# Tuning a nanobody against a Sel1 repeat protein

The target is a Sel1 repeat protein, possibly just one domain of it: MEKGNILAINNLGVLYDRNKNYKKAREYYLMAINKKCSFAYNNLGNLYEDIYQDYEKAKELYSKCFKETENTEALICIAKLYSNYYSDDEKAKKYLEKAMKLGNVEARHILECHFK

The starting nanobody, numbered sequentially along its chain: QVQLVESGGGLVQPGGSLRLSCAASGSTFSDITRGWYRQAPGKQRELVAHIGNFNRKDYADSVKGRFTISRDNAKNTVYLQMNSLKPEDTAVYYCNERRIPYYFTENYPPEVYDSWGQGTQVTVSS

Backbone model:
């Protein structure tokens, strides 16, 4: 029940985000983050990355997501920032390896298919 | 919203080389793929090459070993180096940006968004 309410708040944020109402999207993501919703950390990070081009704030949000929820998708998000925007494939690979060691299947796939 | 401007096309002899550039301006999004399509007269537009996250590169079989895609993120520009050009490479080359937004949620299918440049002519003639 409590988990379902948290996901519903996050999903409202996503609905506003898809409709380009970024002010409301941010408000709902922050509400869900206050209840430690890992999805909302990453969604708000994506909003800062994509809409505001604030890669340092995006990285901060992804880092907090991992530290507070242990969600390994946050590590992939950080790896994407290093590869795509910081041109640092060594750090990108390092974050992917951490996610893989923690059981993230997508990180293993990326390492095998894109980093030889 | 994103605008794509191609340059570098022209006329070359068989065996020659050209380098196409595609500069992007406007919004830049995560989870994008940029690349090149081409359309010869009377034919369908076809993929030539694209580059995505983690520098993943994919090429059409007809251009493998001859064409190289690359990008310069500081200039927000994608390049297509075309070597060993053949008459069948003659086409209008279009820059494309494909975005598949990713939202962390339980239930929403992704939507695909494409943006296209105006095209640049490449002509390979003996």
């Amino acid at each position: 029940m409590e988990k379902g309410n948290i996901l519903a708040i996050n999903n409202l944020g996503v609905l506003y985000d898809r409709n380009k109402n970024y002010k409301k999207a941010r408000e709902y993501y922050l509400m869900a983050i206050n209840k430690k919703c890992s999805f909302a950390y990453n969604n708000l990070g994506n909003l800062y990355e994509d809409i505001y081009q604030d890669y340092e704030k995006a990285k901060e949000l992804y880092s907090k997501c991992f530290k507070e929820t242990e969600n390994t998708e946050a590590l992939i998000c950080i790896a994407k920032l290093y590869s795509n925007y910081y041109s640092d494939d060594e750090k990108a690979k390092k974050y992917l390896e951490k996610a893989m060691k923690l059981g993230n299947v997508e990180a293993r796939h990326i390492l095998e298919c894109h980093f030889k | 919203q994103v605008q794509l401007v191609e340059s570098g096309g022209g006329l070359v002899q068989p065996g020659g080389s050209l380098r196409l550039s595609c500069a992007a301006s406007g919004s830049t999004f995560s989870d994008i793929t940029r690349g090149w399509y081409r359309q010869a007269p009377g034919k369908q537009r076809e993929l030539v090459a694209h580059i995505g996250n983690f520098n993943r590169k994919d090429y059409a079989d007809s251009v493998k070993g001859r064409f190289t895609i690359s990008r310069d993120n500081a200039k927000n520009t994608v390049y297509l180096q075309m070597n060993s050009l053949k008459p069948e490479d003659t086409a209008v080359y279009y820059c494309n940006e494909r975005r598949i937004p990713y939202y962390f949620t339980e239930n929403y299918p992704p939507e695909v968004y494409d943006s296209w440049g105006q095209g640049t002519q490449v002509t390979v003639s003996s």

All structures and binding effects here are computed rather than measured, so they could be mistaken.

## 1. Thr28 to Gln, Phe54 to Ile

If Thr28 becomes Gln and Phe54 becomes Ile, binding is likely to be poorer, and the nanobody cannot be placed reliably. Thr28 in CDR1 only grazes the target. Phe54 in CDR2 nestles among the target's Ala79, Lys80, Ser83, Leu96, Ile110, His114 and Phe115. A shorter, branched Ile may fill that largely hydrophobic pocket poorly, though the changes are not tested separately. The starting sequence remains the working design.

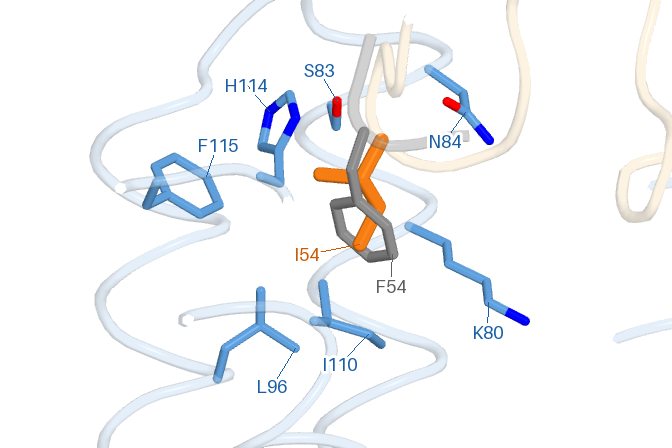
Phe54 to Ile near target Lys80, Leu96, Ile110 and Phe115, with the old side chain gray, the new one orange and target residues blue. Throughout, dashed lines are the polar contacts of just the one model drawn; only those that persist from model to model count as bonds in the text.

## 2. Phe29 to Tyr, Ser30 to Leu, Pro101 to Arg

After Phe29 to Tyr, Ser30 to Leu and Pro101 to Arg, the predicted affinity is higher. Pro101 in CDR3 has no stable partner, whereas Arg forms salt bridges with target Asp17 and Asp50 and lies against Ile51. That acidic patch is a natural home for a positive charge.

Leu30 gives up serine's side-chain hydrogen bond to target Asp50 but keeps the backbone one, adds a backbone bond to Asn84, and leans on Glu49 and Lys80. Tyr29 rests on Asp50 as Phe did. All three changes enter the working design.

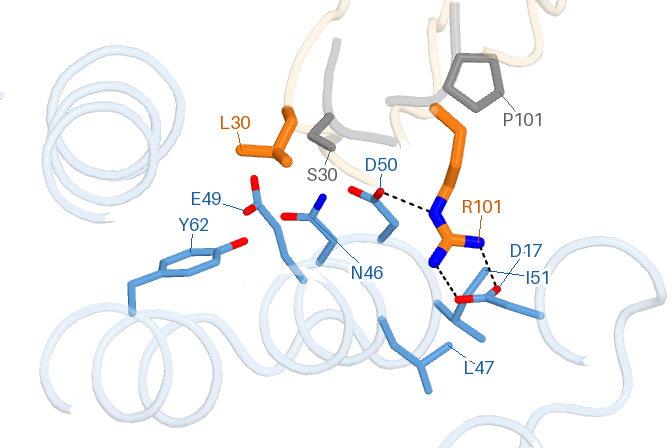
Ser30 to Leu and Pro101 to Arg, with target Asp17, Glu49, Asp50 and Ile51.

## 3. Thr105 to Asn, Glu111 to Gly

The model says Thr105 to Asn with Glu111 to Gly weakens the interface greatly, leaving no trustworthy binding geometry. In CDR3, Thr105 hydrogen-bonds to target Asn11 and touches Val14, while Glu111 pairs with Arg18. Gly removes that charge and may loosen the loop, and Asn lacks threonine's methyl group. Either could matter, and neither is kept.

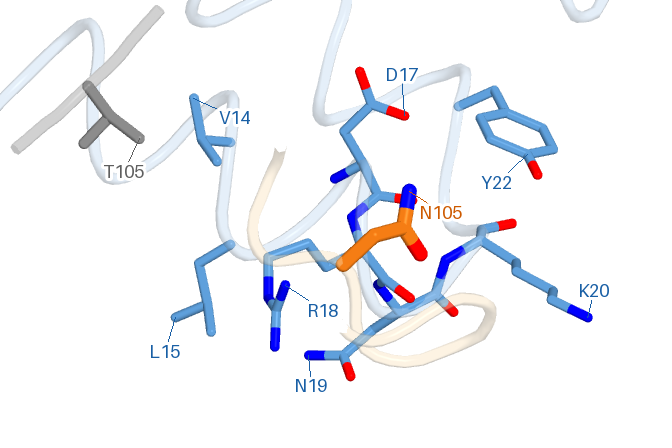
Thr105 to Asn, laid onto the earlier design's pose, near target Val14, Asp17 and Arg18.

## 4. Tyr103 to Gly, Phe104 to Met

If Tyr103 becomes Gly and Phe104 becomes Met, binding is likely to be far poorer, with no dependable pose. Tyr103 covers target Val14, Asp17 and Arg18. Phe104 sits among Phe39, Asn42, Asn43, Glu73 and Cys77, its backbone bonded to Asn10 and Asn43. Removing both rings probably strips CDR3 of much of its grip, so the working design stands.

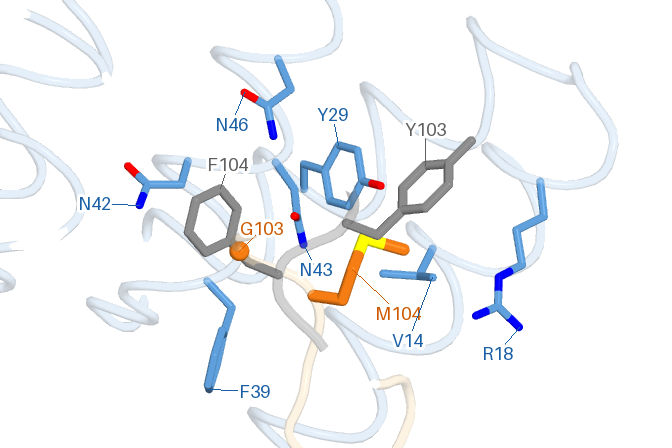
Tyr103 to Gly and Phe104 to Met, with target Val14, Arg18, Phe39 and Asn43.

## 5. Tyr103 to Asp, Phe104 to Tyr

After Tyr103 to Asp and Phe104 to Tyr, the predicted affinity is much lower. Asp103 gains a salt bridge to target Arg18, but no longer covers Asp17 and brings like charge near it. Tyr104 loses touch with target Glu73 and Cys77. Neighbors slip too, including the binder's Tyr102, whose backbone bond to target Asn46 disappears. The new ion pair apparently cannot pay for a disturbed loop, and both changes are dropped.

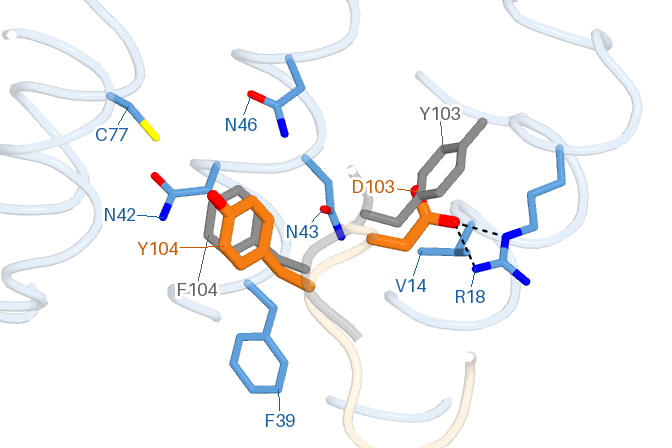
Tyr103 to Asp and Phe104 to Tyr, with target Val14, Arg18, Phe39 and Cys77.

## 6. Tyr29 to Phe, Phe104 to Tyr

The model says Tyr29 to Phe with Phe104 to Tyr leaves the interface about as strong. Phe29 moves from target Asp50 to Tyr55, Asn84 and Tyr85. Tyr104 again loses Glu73 and Cys77 but keeps its backbone bonds. This points to Asp103 as the larger problem in design 5, although Phe29 could be masking a cost here. The working design is unchanged.

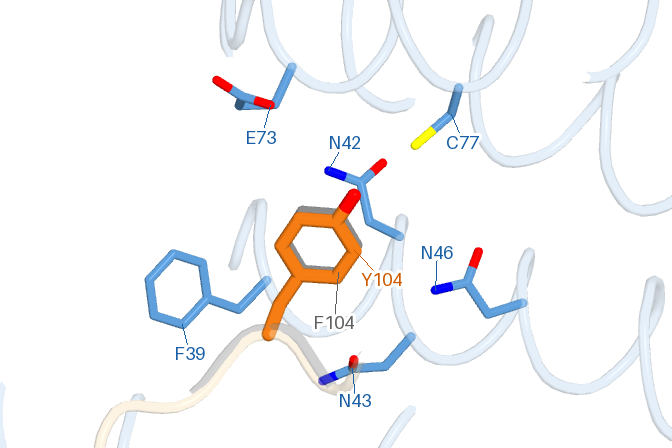
Phe104 to Tyr, with target Phe39, Asn43, Glu73 and Cys77.

## 7. Tyr103 to Gln, Asn107 to Tyr, Tyr108 to Ile

If CDR3 takes Tyr103 to Gln, Asn107 to Tyr and Tyr108 to Ile, binding is likely to be poorer. Gln103 hydrogen-bonds to target Asp17 and Arg18 instead of lying across them. Ile108 preserves contact with Val14, Leu15 and Arg18, while position 107 goes from brushing Asn11 to having no lasting partner. Exposed hydrogen bonds compete with water and may be a poor trade for tyrosine's broad face. The set is discarded.

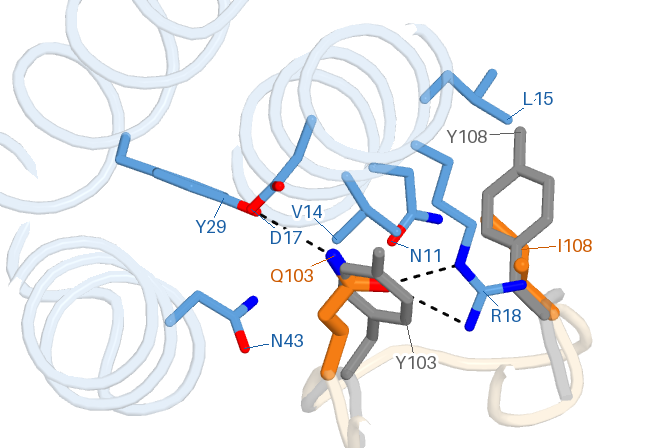
Tyr103 to Gln and Tyr108 to Ile, with target Val14, Leu15, Asp17 and Arg18.

## 8. Arg56 to Lys, Glu111 to Asp

After Arg56 to Lys and Glu111 to Asp, the predicted affinity is higher. Lys56 in CDR2 rests against target His114 just as Arg did. Asp111 keeps the salt bridge to Arg18, with less surrounding contact than Glu. The shorter acid might hold that pairing more rigidly, but the contacts do not really explain the gain. Both changes join the working design.

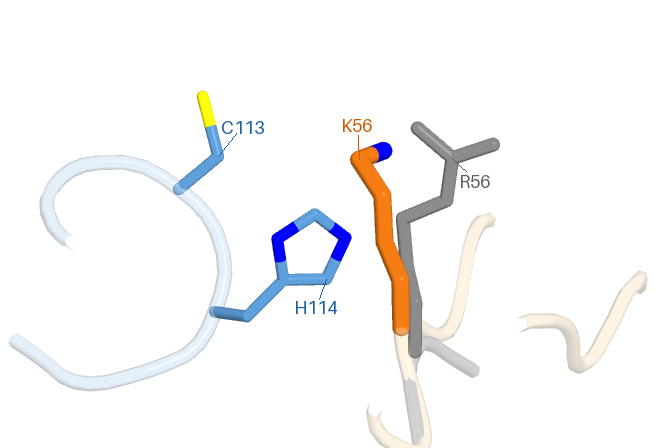
Arg56 to Lys, beside target Cys113 and His114.

## 9. Arg99 to Ser, Tyr102 to Phe

The model says Arg99 to Ser with Tyr102 to Phe leaves the interface essentially intact. Arg99 in CDR3 has only a glancing contact with target Asp50, which Ser gives up. Position 102 bonds to target Asn46 through its backbone, so its hydroxyl appears dispensable. With no gain, the working design stays.

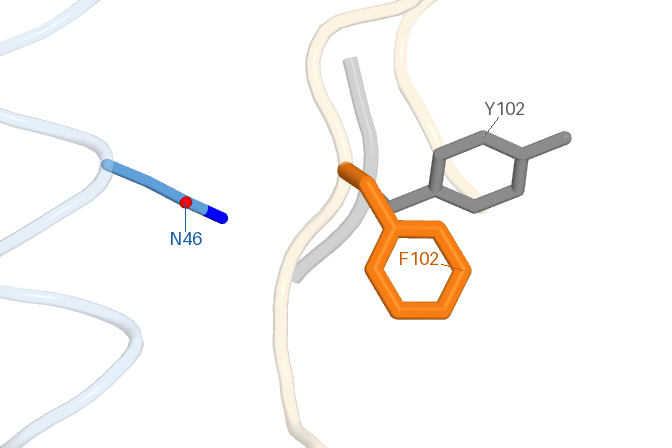
Tyr102 to Phe, beside target Asn46.

## 10. Phe54 to Val, Tyr103 to His

If Phe54 becomes Val and Tyr103 becomes His, binding is likely to be far poorer, and no convincing complex emerges. Val is probably too small for the pocket around target Leu96, Ile110 and Phe115, while His offers a smaller, more polar ring to Val14 and Arg18. With both sites altered, the blame cannot be divided. Neither change is kept.

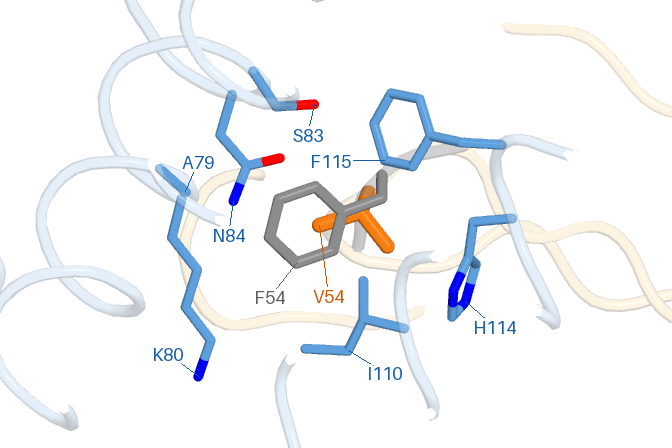
Phe54 to Val, laid onto the earlier design's pose, with target Lys80, Ile110, His114 and Phe115.

## 11. Asn55 to Arg, Thr105 to Tyr

After Asn55 to Arg and Thr105 to Tyr, the predicted affinity is lower. Asn55 in CDR2 only skims target Asp89, whereas Arg forms a salt bridge with it and bonds to the backbone of Ser83. Tyr105 touches target Asn11 and Val14 but loses threonine's hydrogen bond to Asn11. That loss, or the ring's bulk, may outweigh the new contacts. The pair is dropped.

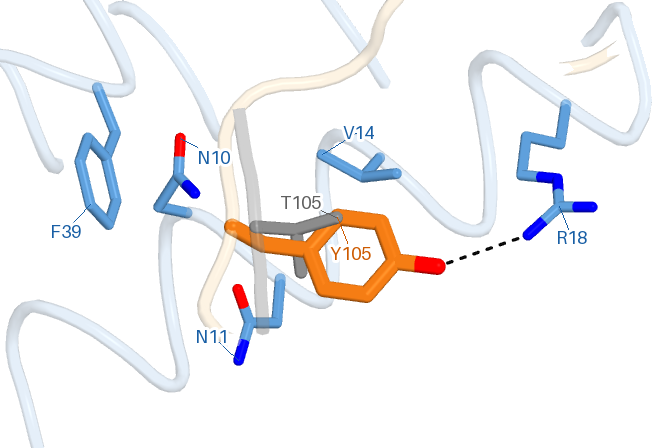
Thr105 to Tyr, with target Asn10, Asn11 and Val14.

## 12. Leu30 to Phe, Arg101 to Asn, Phe104 to Tyr

The model says Leu30 to Phe, Arg101 to Asn and Phe104 to Tyr together weaken the interface severely. In the working design, Leu30 now lies against target Tyr55, Asn84 and Tyr85. Phe30 spreads instead over Glu49, Cys77, Lys80, Leu81 and Tyr85, and Tyr104 loses Cys77.

Asn101 makes no stable contact, forfeiting the salt bridges to target Asp17 and Asp50. Since Tyr104 is tolerated in design 6, this is the leading suspect. Nothing is carried forward.

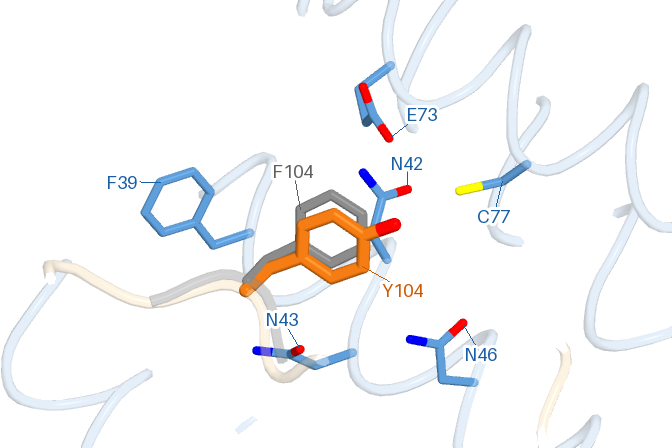
Phe104 to Tyr, with target Phe39, Asn42, Glu73 and Cys77.

## 13. Tyr29 to Phe, Leu30 to Ser, Asn107 to Ser

If Tyr29 becomes Phe and both Leu30 and Asn107 become Ser, binding is likely to be comparable. Ser30 leaves target Tyr55 and Tyr85 for Glu49 and a backbone bond to Asp50. Phe29 sits closer against Asp50 and bonds to Tyr85 through its backbone, and Ser107 gains a hydrogen bond to target Asn11. Gains and losses seem to cancel, and the working design is retained.

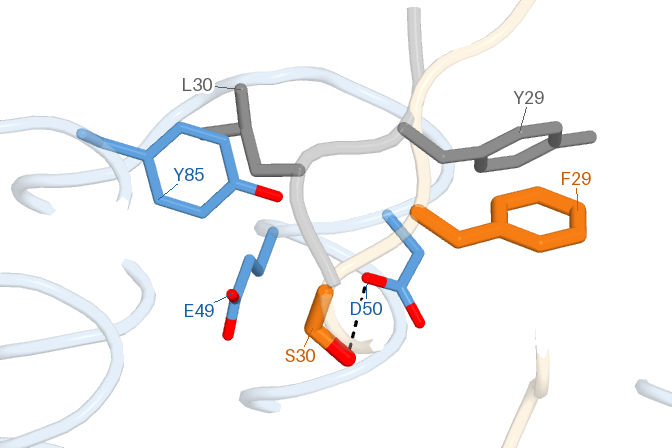
Leu30 to Ser and Tyr29 to Phe, with the old binder laid onto the new pose, near target Glu49, Asp50 and Tyr85.

## 14. Asp31 to Asn, Ile100 to Tyr

After Asp31 to Asn and Ile100 to Tyr, the predicted affinity is higher. The contacts do not account for this: Asn31 in CDR1 gives up a salt bridge to target Lys80, and neither Ile nor Tyr at 100 engages the target consistently. Tyr100 might support CDR3, or a neutral Asn31 might be easier to fit near the target's acidic patch. Both enter the working design.

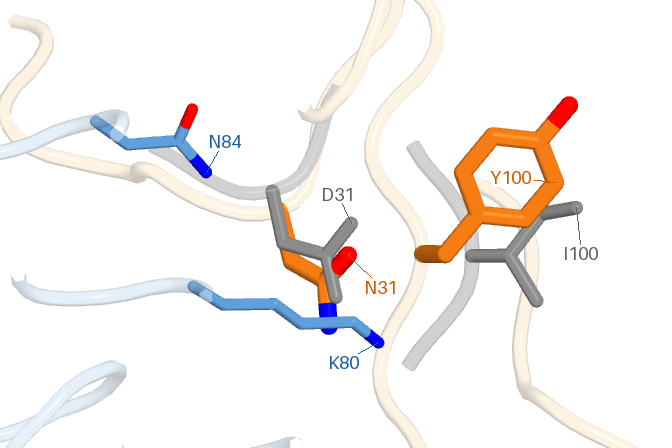
Asp31 to Asn and Ile100 to Tyr, with target Lys80 and Asn84.

## 15. Leu30 to Ser, Asn31 to Asp

The model says Leu30 to Ser with Asn31 to Asp weakens the interface. Asp31 restores the salt bridge to target Lys80, while Ser30 makes backbone bonds to Asp50 and Asn84 but loses leucine's contact with Tyr55 and Tyr85. Ser30 is tolerated in design 13, perhaps helped by its companion changes. Here the ion pair does not appear to compensate, so Leu30 and Asn31 stay.

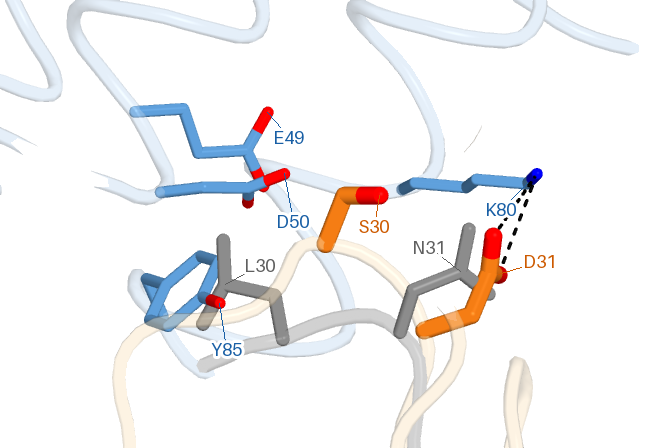
Leu30 to Ser and Asn31 to Asp, with the old binder laid onto the new pose, near target Asp50, Lys80 and Tyr85.

## 16. Tyr29 to Glu, Asn55 to Val

If Tyr29 becomes Glu and Asn55 becomes Val, binding is likely to be far poorer. Position 29 only grazes target Asp50 and Gln53 either way, but Glu puts a negative charge near that aspartate. Asn55 now hydrogen-bonds to target Asp89, which Val cannot do. Repulsion and the lost bond are both plausible causes, and the pair is rejected.

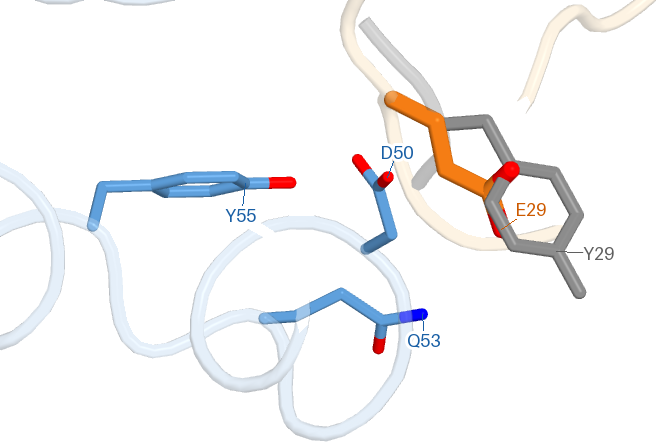
Tyr29 to Glu, with target Asp50, Gln53 and Tyr55.

## 17. Leu30 to Met, Tyr103 to Trp, Pro109 to Ala

After Leu30 to Met, Tyr103 to Trp and Pro109 to Ala, the predicted affinity is much lower. Met30 keeps leucine's partners and adds target Glu49 and Leu81. Trp103 covers the same residues as Tyr and adds a hydrogen bond to target Asp17. Position 109 stays clear of the target. These richer contacts do not explain the drop, though losing proline's rigidity or fitting a larger ring might unsettle CDR3. None of the changes is kept.

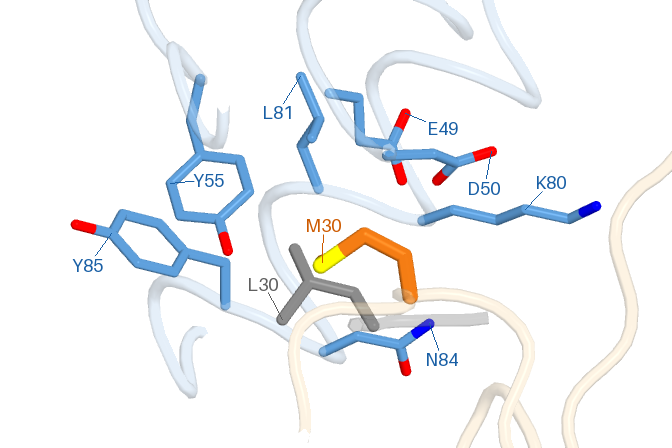
Leu30 to Met, with target Glu49, Tyr55, Leu81 and Tyr85.

## What the predictions favor

The best overall is design 14, which carries Phe29 to Tyr, Ser30 to Leu, Asp31 to Asn, Arg56 to Lys, Ile100 to Tyr, Pro101 to Arg and Glu111 to Asp. It is predicted to bind far better than the start, with moderate confidence in the modelled interface.

Its sequence: QVQLVESGGGLVQPGGSLRLSCAASGSTYLNITRGWYRQAPGKQRELVAHIGNFNKKDYADSVKGRFTISRDNAKNTVYLQMNSLKPEDTAVYYCNERRYRYYFTENYPPDVYDSWGQGTQVTVSS

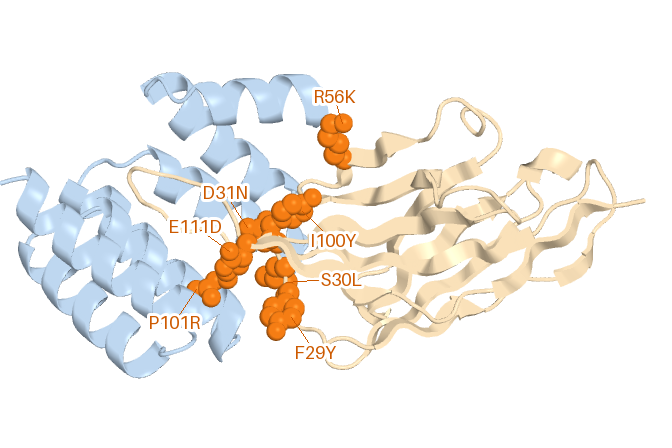
The whole final complex, with the target pale blue, the binder pale orange and side chains that differ from the start as orange spheres.

Every design changes several residues, so preferences at single positions are inferences. The predictions favor aromatic anchors on the binder: Phe54 in the pocket around target Leu96, Ile110 and Phe115, Tyr103 across Val14 and Arg18, and Phe104, or possibly Tyr, beside Phe39 and Asn43.

They also favor well-placed charges, with binder Arg101 reaching target Asp17 and Asp50, and Asp111 pairing with Arg18. Around these, the preferred binder residues are Leu30 against target Tyr55 and Tyr85, Asn55 by Asp89, Lys56 by His114 and Thr105 by Asn11. Binder positions 99 and 102 look more forgiving.

The changes to avoid are shrinking Phe54, replacing Tyr103, removing the charge at 101 or 111, and placing an acid at binder position 29 near target Asp50. Extra salt bridges or hydrogen bonds do not reliably improve predicted binding, especially when they come at the expense of an anchor's fit.